The binder covered a mostly helical surface of a MerR DNA-binding transcriptional regulator from Actinomycetota, where acidic and basic side chains lay among small hydrophobic patches. Every structure and outcome here was a computer prediction, untested by experiment.

Target: MDETGKLLQIGDVAERVGLSLRTVRYYEEQGLLTPESRTAGGFRLFSELQVDRLALIKQMKPLGFTIQEMRELLDARDQLQAAGPDARAAARELLSRYADDAAKRCAKLQEQLRQAEGLADQLRAEAG

Starting antibody Fv: VH: QVQLVQSGAEVKKPGASVKVSCKASGYDVAVRYFHWVRQAPGQGLEWMGETGLGNSYTTYNEKFKGKATMTRDTSTSTAYMELSSLRSEDTAVYYCTITAYKALTPAYWGQGTLVTVSS VL: DIVMTQTPLSLSVTPGQPASISCRSSQSLEDFGGNNLLEWYLQKPGQSPKLLIYKVSNRFSGVPDRFSGSGSGTGFTLKISRVEAEDVGVYYCFQSLILRFTFGGGTKLEIK

In silico complex, binder last:
């Protein structure tokens, strides 16, 4: 089965995204991932949509977002697909705020990187 | 700013059901999580569950699965909690609460709804 | 479930004196991003609970700066630097890390 129709067990999902199995199970237990179906043996199967959600969660973690912020962002994305006009408009506003927040957190990381590079330069010069 | 107004006190007989409403008004209420919290007479607070955004999932404290049904109506900014098969042990004040922007934890609380179950 | 244990069960404080309330969780409240998801609430007599502190140490809007929170992992403290008469009520800690979310048993603060 190709990627568009492929269902993955949780271990394959974890490997695909580059997260530990323990981490992926944690996010599933918190409702951030939902199995699409189960095998005859009862093993959970996940779709590409669930892999995409996990990839987004992975990007949010180093920016310092909490698990509850991740849940809120993912729920807002779901509202864009399914909600009526009022709820969809509210969801767009919330996603815009998360985009602004992510941009601020990215800028903070870039400043930390510049400071770290400055330290490396200083130490090299002192050794010199 | 954000206000939550709950429906009035209810007196019910054992075996009946009750539906408590919680109308939210104010900024961003459509995208906020509603939580329900119980406080039995003379007792502490007990988290019952939460209702997510729009037609998102509802997550229950396992203790209340099958007892409580939590729903919301986005168009009216109203959350509902229905308790079924009432028993005297269900006598309590039931609070609805909504998360605040950035805090993402129960921040704005309704006035509470006393549900009394007696014969 | 994460069990939240508060100590003391009650305390009586002379106005102007400090107060400290402890909350211990049966599991770490740290998420994978290093955030500790621990909140403090106050329920004044006859009122609904009110949020005081979220994520250990962040005061909610309108909360006086005499309230402060600290801790990480499994141990957390709410401090009131100078207790005032309006601080009377029951204080609850709350964890929002793991479903089912849980409150502590409460700590009653009274004025002596």
């Amino acid at each position: 089965m190709d990627e568009t129709g492929k269902l993955l067990q949780i271990g394959d999902v974890a490997e695909r995204v580059g997260l530990s199995l323990r981490t992926v199970r944690y996010y599933e237990e918190q409702g951030l991932l939902t199995p699409e179906s189960r095998t005859a043996g009862g093993f959970r199967l996940f779709s590409e949509l669930q892999v995409d959600r996990l990839a987004l969660i992975k990007q949010m973690k180093p920016l310092g977002f909490t698990i509850q912020e991740m849940r809120e962002l993912l729920d807002a994305r779901d509202q864009l697909q399914a909600a009526g006009p009022d709820a969809r408009a509210a969801a767009r506003e919330l996603l815009s705020r998360y985009a602004d927040d992510a941009a601020k957190r990215c800028a903070k990381l870039q400043e930390q990187l510049r400071q770290a590079e400055g330290l490396a330069d200083q130490l090299r010069a002192e050794a010199g | 700013q954000v206000q939550l107004v709950q429906s009035g006190a209810e007196v019910k007989k054992p075996g009946a059901s009750v539906k408590v409403s919680c109308k939210a008004s104010g900024y961003d209420v459509a995208v906020r999580y509603f939580h329900w919290v119980r406080q039995a007479p003379g007792q502490g607070l007990e988290w019952m569950g939460e209702t997510g955004l729009g037609n998102s999932y509802t997550t229950y404290n396992e203790k209340f699965k099958g007892k409580a049904t939590m729903t919301r109506d986005t168009s009216t900014s109203t959350a509902y909690m229905e308790l079924s098969s009432l028993r005297s042990e269900d006598t309590a004040v039931y609070y609805c609460t909504i998360t605040a922007y950035k805090a993402l934890t129960p921040a704005y609380w309704g006035q509470g709804t006393l549900v009394t179950v007696s014969s | 479930d994460i069990v939240m244990t508060q100590t003391p069960l009650s305390l009586s404080v002379t106005p102007g004196q400090p107060a400290s309330i402890s909350c211990r969780s049966s599991q770490s409240l740290e998420d994978f991003g290093g955030n500790n998801l621990l909140e403090w609430y106050l329920q004044k007599p006859g009122q609904s609970p009110k949020l005081l502190i979220y994520k250990v140490s962040n005061r909610f809007s309108g909360v006086p700066d005499r309230f402060s929170g600290s801790g990480s992992g499994t141990g957390f403290t709410l401090k009131i630097s100078r207790v005032e008469a309006e601080d009377v009520g029951v204080y609850y800690c709350f964890q929002s890390l793991i479903l089912r979310f849980t409150f502590g048993g409460g700590t009653k603060l009274e004025i002596k």

Antibody residues are labelled VH or VL and numbered sequentially along each chain; unlabelled residues belong to the target. Each step mutated the incumbent, the best design so far, and was compared with it.

## Step 1: VH 33, VL 97

With VH Tyr33→Val and VL Leu97→Phe, the modelled interface deteriorated. VL Phe97 settled against Tyr26, but VH Tyr33 in CDR-H1 had hydrogen-bonded to Asp75, and the short valine made no lasting contact. The salt bridge from VH Glu50 to Arg71 also disappeared.

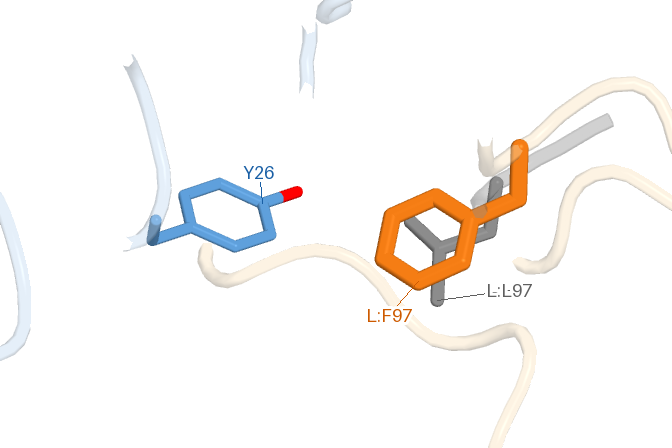
VL Leu97→Phe beside Tyr26, with the old side chain gray, the new one orange and target residues blue. Here and below, any dashes link polar atoms that lie close in one sampled model; only those that persist from model to model count as bonds in the text.

## Step 2: VH 33 and 54

VH Tyr33→Phe with VH Gly54→Pro ranked far lower, and no reliable binding geometry emerged. Phenylalanine lacked the hydroxyl suited to Asp75, while proline restricted the CDR-H2 backbone near Gln79. Either could have been responsible.

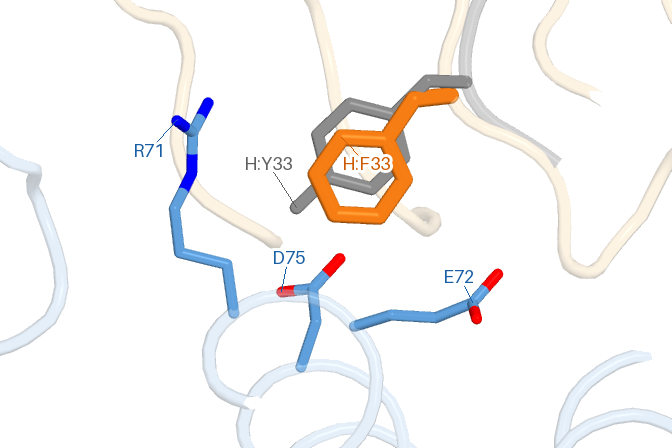
VH Tyr33→Phe with Arg71, Glu72 and Asp75.

## Step 3: VH 30, 32 and 53, VL 32

VH Ala30→Val, VH Arg32→Lys, VH Leu53→Arg and VL Phe32→Leu were predicted to be severely damaging. The antibody's placement became uncertain, leaving the cause unresolved. The mutations had disturbed a salt bridge from VH Arg32 to Glu72 and packing by both VH Leu53 and VL Phe32.

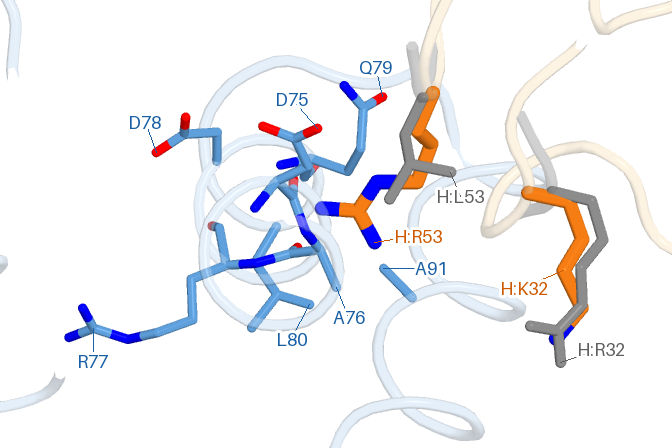
VH Leu53→Arg and VH Arg32→Lys, laid onto the incumbent's pose near Asp75, Ala76 and Gln79.

## Step 4: VH 50 and 53

The modelled interface improved with VH Glu50→Tyr and VH Leu53→Pro, both in CDR-H2. VH Tyr50 replaced the salt bridge to Arg71 with a hydrogen bond. VH Pro53 kept leucine's packing on Asp75 and Gln79 and added a backbone hydrogen bond to Gln79, perhaps by setting the loop's shape. This became the incumbent.

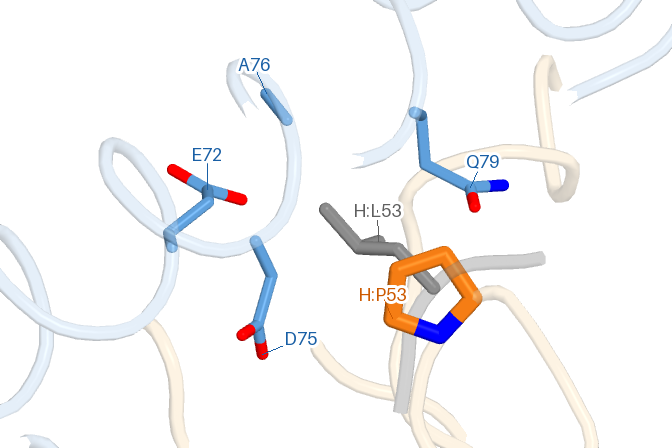
VH Leu53→Pro with Glu72, Asp75, Ala76 and Gln79.

## Step 5: VH 30, 50, 101 and 103

The predicted effect of VH Ala30→Lys, VH Tyr50→Phe, VH Tyr101→Phe and VH Ala103→Gly was negative. VH Phe101 still lay against Arg97, and the backbone of VH Gly103 bonded to Glu72. However, VH Lys30 found no partner, VH Phe50 could only pack on Arg71, and VL lost backbone hydrogen bonds to Tyr26 and Gln30.

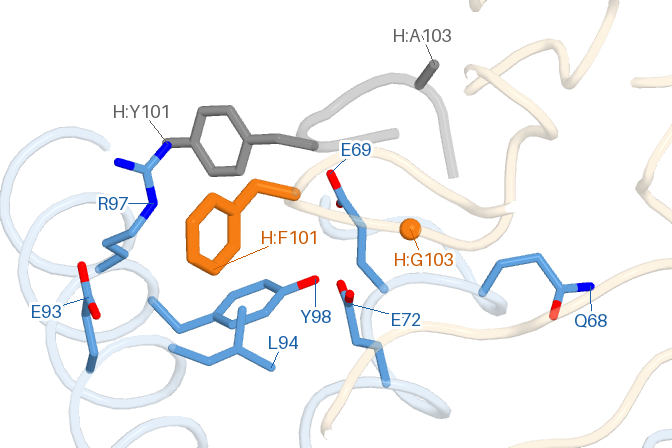
VH Tyr101→Phe and VH Ala103→Gly with Gln68, Glu72, Arg97 and Tyr98.

## Step 6: VH 33, 50 and 104, VL 32

VH Tyr33→Trp, VH Tyr50→Lys, VH Leu104→Lys and VL Phe32→Tyr ranked much lower, without a trustworthy pose. Both tyrosines had supplied hydrogen bonds, and VH Lys50 might have repelled Arg71, though no mutation could be singled out.

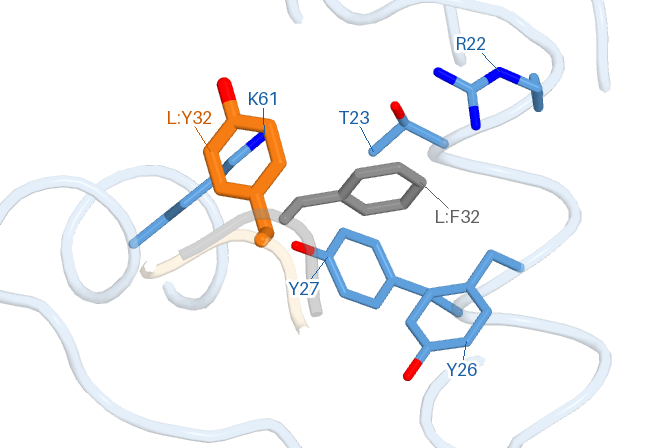
VL Phe32→Tyr, laid onto the incumbent's pose near Arg22, Thr23, Tyr26 and Lys61.

## Step 7: VH 53 and 101, VL 31 and 32

After VH Pro53→Thr, VH Tyr101→Trp, VL Asp31→Glu and VL Phe32→Trp, the modelled interface deteriorated. VH Trp101 spread onto Leu94 and Tyr98, and VL Glu31 met Thr66. But VH Thr53 lost proline's Asp75 packing and Gln79 hydrogen bond, while VL Trp32 exchanged Arg22, Thr23 and Tyr26 for Met70.

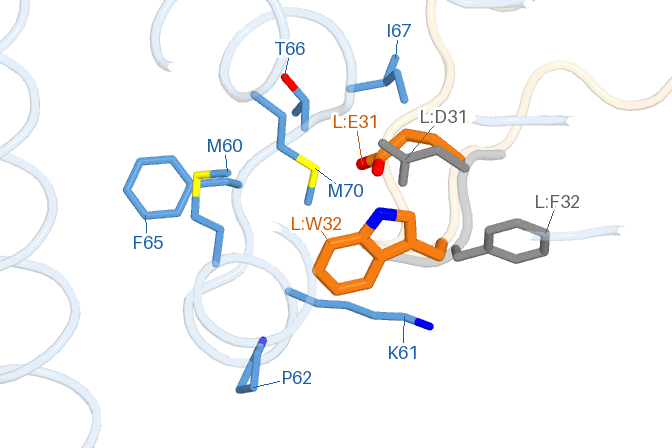
VL Phe32→Trp and VL Asp31→Glu with Lys61, Thr66, Ile67 and Met70.

## Step 8: VH 33 and 104

VH Tyr33→Asp plus VH Leu104→His had a strongly negative predicted effect, leaving no dependable pose. Aspartate would probably have faced the like charges of Glu72 and Asp75, and polar histidine replaced a leucine that had rested on Gln68 and Glu69.

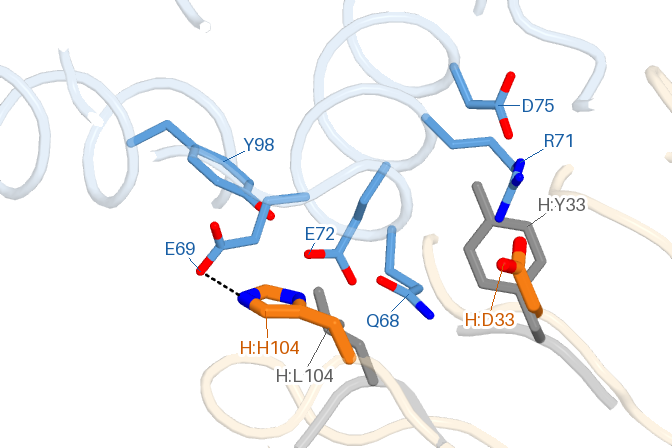
VH Leu104→His and VH Tyr33→Asp with Gln68, Glu69, Glu72 and Asp75.

## Step 9: VH 33, VL 96, 97 and 101

VH Tyr33→Asn, VL Ser96→Asn, VL Leu97→Ile and VL Phe101→Tyr ranked far lower. With the docking unresolved, the reason stayed open. Asparagine may have fallen short of Asp75, or the CDR-L3 mutations may have upset hydrogen bonds to Gln68 and Tyr26.

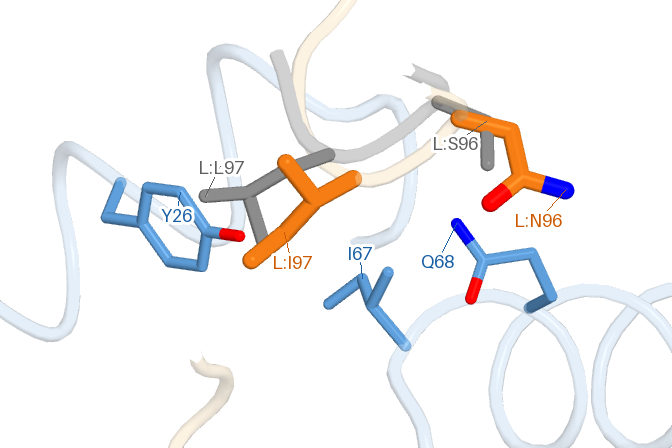
VL Leu97→Ile and VL Ser96→Asn with Tyr26, Ile67 and Gln68.

## Step 10: VH 33 and 104

VH Tyr33→Arg with VH Leu104→Val was predicted to be advantageous. The long arginine hydrogen-bonded to Gln68 and packed on Arg71 despite their shared charge, which nearby acids may have offset. VH Tyr57 took over the bond to Asp75. In CDR-H3, VH Val104 added Glu72 to its contacts, and VH Tyr101 gained Leu94 and Tyr98. Both mutations were carried forward.

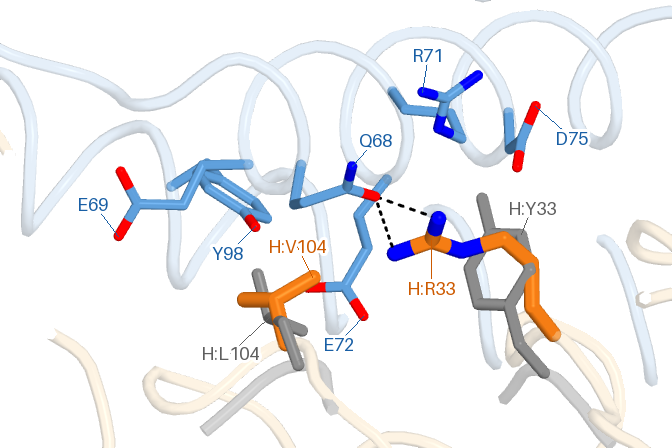
VH Leu104→Val and VH Tyr33→Arg with Gln68, Glu69, Arg71, Glu72 and Asp75.

## Step 11: VH 30, 54 and 57, VL 97

VH Ala30→Pro, VH Gly54→Ser, VH Tyr57→Arg and VL Leu97→Arg ranked higher. VH Arg57 left Asp75 for a salt bridge with Asp78, albeit near Arg53, and VH Arg33 now paired with Asp75. The backbone of VH Pro30 bonded to Gln79, whereas VH Ser54 and VL Arg97 made little contact. Better charge pairing plausibly helped, and all four entered the incumbent.

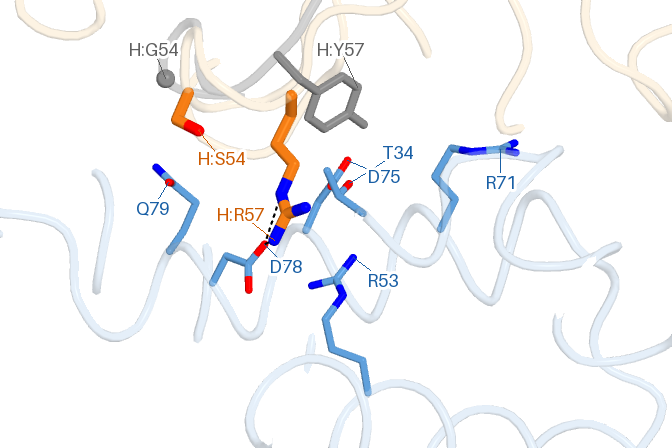
VH Tyr57→Arg and VH Gly54→Ser with Arg53, Asp75, Asp78 and Gln79.

## Step 12: VH 29, VL 98

The modelled interface deteriorated sharply with VH Val29→Ser and VL Ile98→Glu. The contacts hardly explained it: VH 29 had no lasting target contact in either form, and VL Glu98 gained packing on Tyr26. Since VH Tyr27 and VH Tyr50 lost packing, the valine may have supported the loops from within.

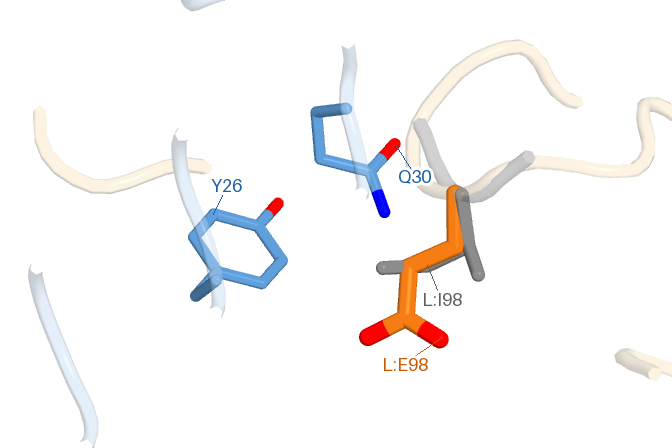
VL Ile98→Glu with Tyr26 and Gln30.

## Step 13: VH 33 and 53

VH Arg33→Trp and VH Pro53→Leu were predicted to be very damaging. Tryptophan covered Arg71, Glu72 and Asp75 but could not keep the salt bridge. Leucine reached Ala76 and Ala91, while VH Pro30 lost Gln79 and Ala87. The extra bulk apparently did not compensate.

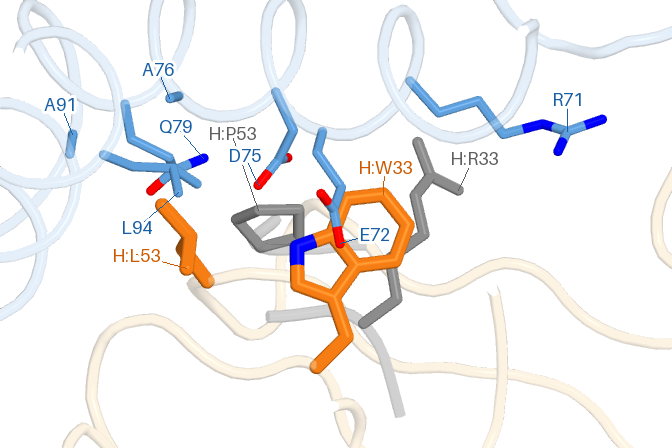
VH Pro53→Leu and VH Arg33→Trp with Arg71, Asp75, Ala76, Gln79 and Ala91.

## Step 14: VH 27 and 33, VL 96 and 101

VH Tyr27→Phe, VH Arg33→Lys, VL Ser96→Thr and VL Phe101→Tyr ranked lower. VH Phe27 and VL Thr96 added packing, and VL Tyr101 hydrogen-bonded to Gln68 and Arg71. Yet VH Lys33 stayed near Arg71 without bridging to Asp75, suggesting that positive charge alone could not replace arginine's reach and shape.

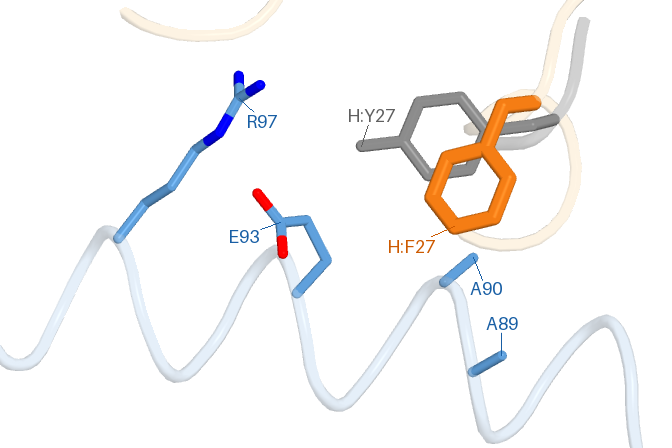
VH Tyr27→Phe with Ala89, Ala90, Glu93 and Arg97.

## Step 15: VH 101, VL 31

For VH Tyr101→Leu with VL Asp31→Ser, the predicted effect was strongly negative, and the model found no convincing pose. Two possible anchors had changed together: the ring lying on Leu94, Arg97 and Tyr98, and the CDR-L1 aspartate bonded to the Ile67 backbone.

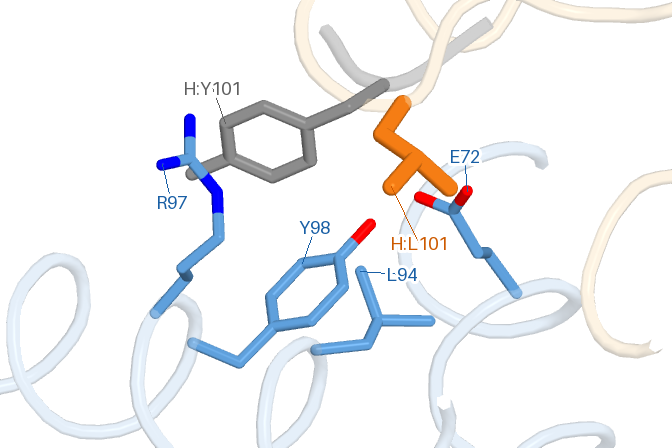
VH Tyr101→Leu with Glu72, Leu94, Arg97 and Tyr98.

## Step 16: VH 53, VL 99

VH Pro53→Gly and VL Leu99→Asp ranked lower. VL Asp99 gained a salt bridge to Arg71 but gave up packing on Gln30. Glycine, with no side chain, only grazed Asp75 and Gln79, and VH Arg33 lost its salt bridge, possibly because the neighbouring loop had loosened.

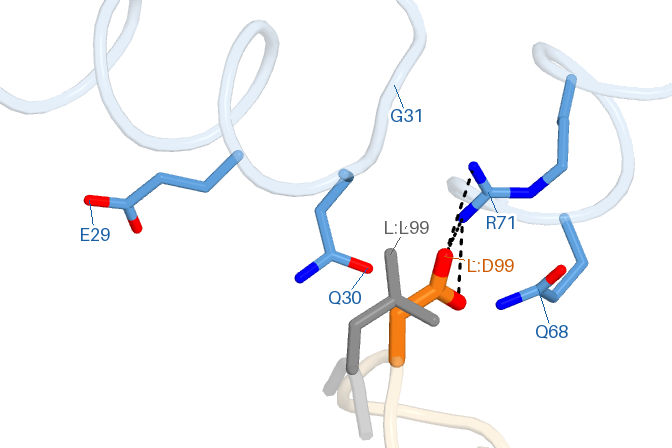
VL Leu99→Asp with Gln30, Gln68 and Arg71.

## What the predictions favored

The best design came from step 11 and retained the mutations of steps 4 and 10. It ranked far above the start, with a confidently predicted interface.

Final design: VH: QVQLVQSGAEVKKPGASVKVSCKASGYDVPVRRFHWVRQAPGQGLEWMGYTGPSNSRTTYNEKFKGKATMTRDTSTSTAYMELSSLRSEDTAVYYCTITAYKAVTPAYWGQGTLVTVSS VL: DIVMTQTPLSLSVTPGQPASISCRSSQSLEDFGGNNLLEWYLQKPGQSPKLLIYKVSNRFSGVPDRFSGSGSGTGFTLKISRVEAEDVGVYYCFQSRILRFTFGGGTKLEIK

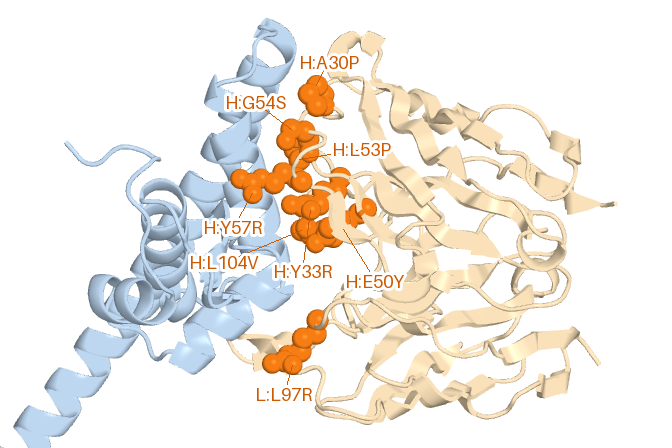
The final complex, with the target pale blue, the binder pale orange and side chains that differ from the start as orange spheres.

Mutations always came in groups, so individual preferences remained inferences. The predictions favored arginines at VH 32, 33 and 57, facing Glu72, Asp75 and Asp78, and a tyrosine at VH 50 that both packed on and bonded to Arg71. Around Gln79 they favored prolines at VH 30 and 53. A compact valine suited VH 104 against Gln68 and Glu72, as did an aromatic ring at VH 101 against Leu94, Arg97 and Tyr98.

At the other end of the site, the favored design kept VL Asp31 bonded to the Ile67 backbone, VL Phe32 against Lys61 and Met70, and VL Leu99 on Gln30. The predictions disfavored short or acidic residues at VH 33, removing the proline at VH 53, and trading polar bonds for bulk. They also urged caution with residues such as VH Val29, which might shape a loop without holding the target.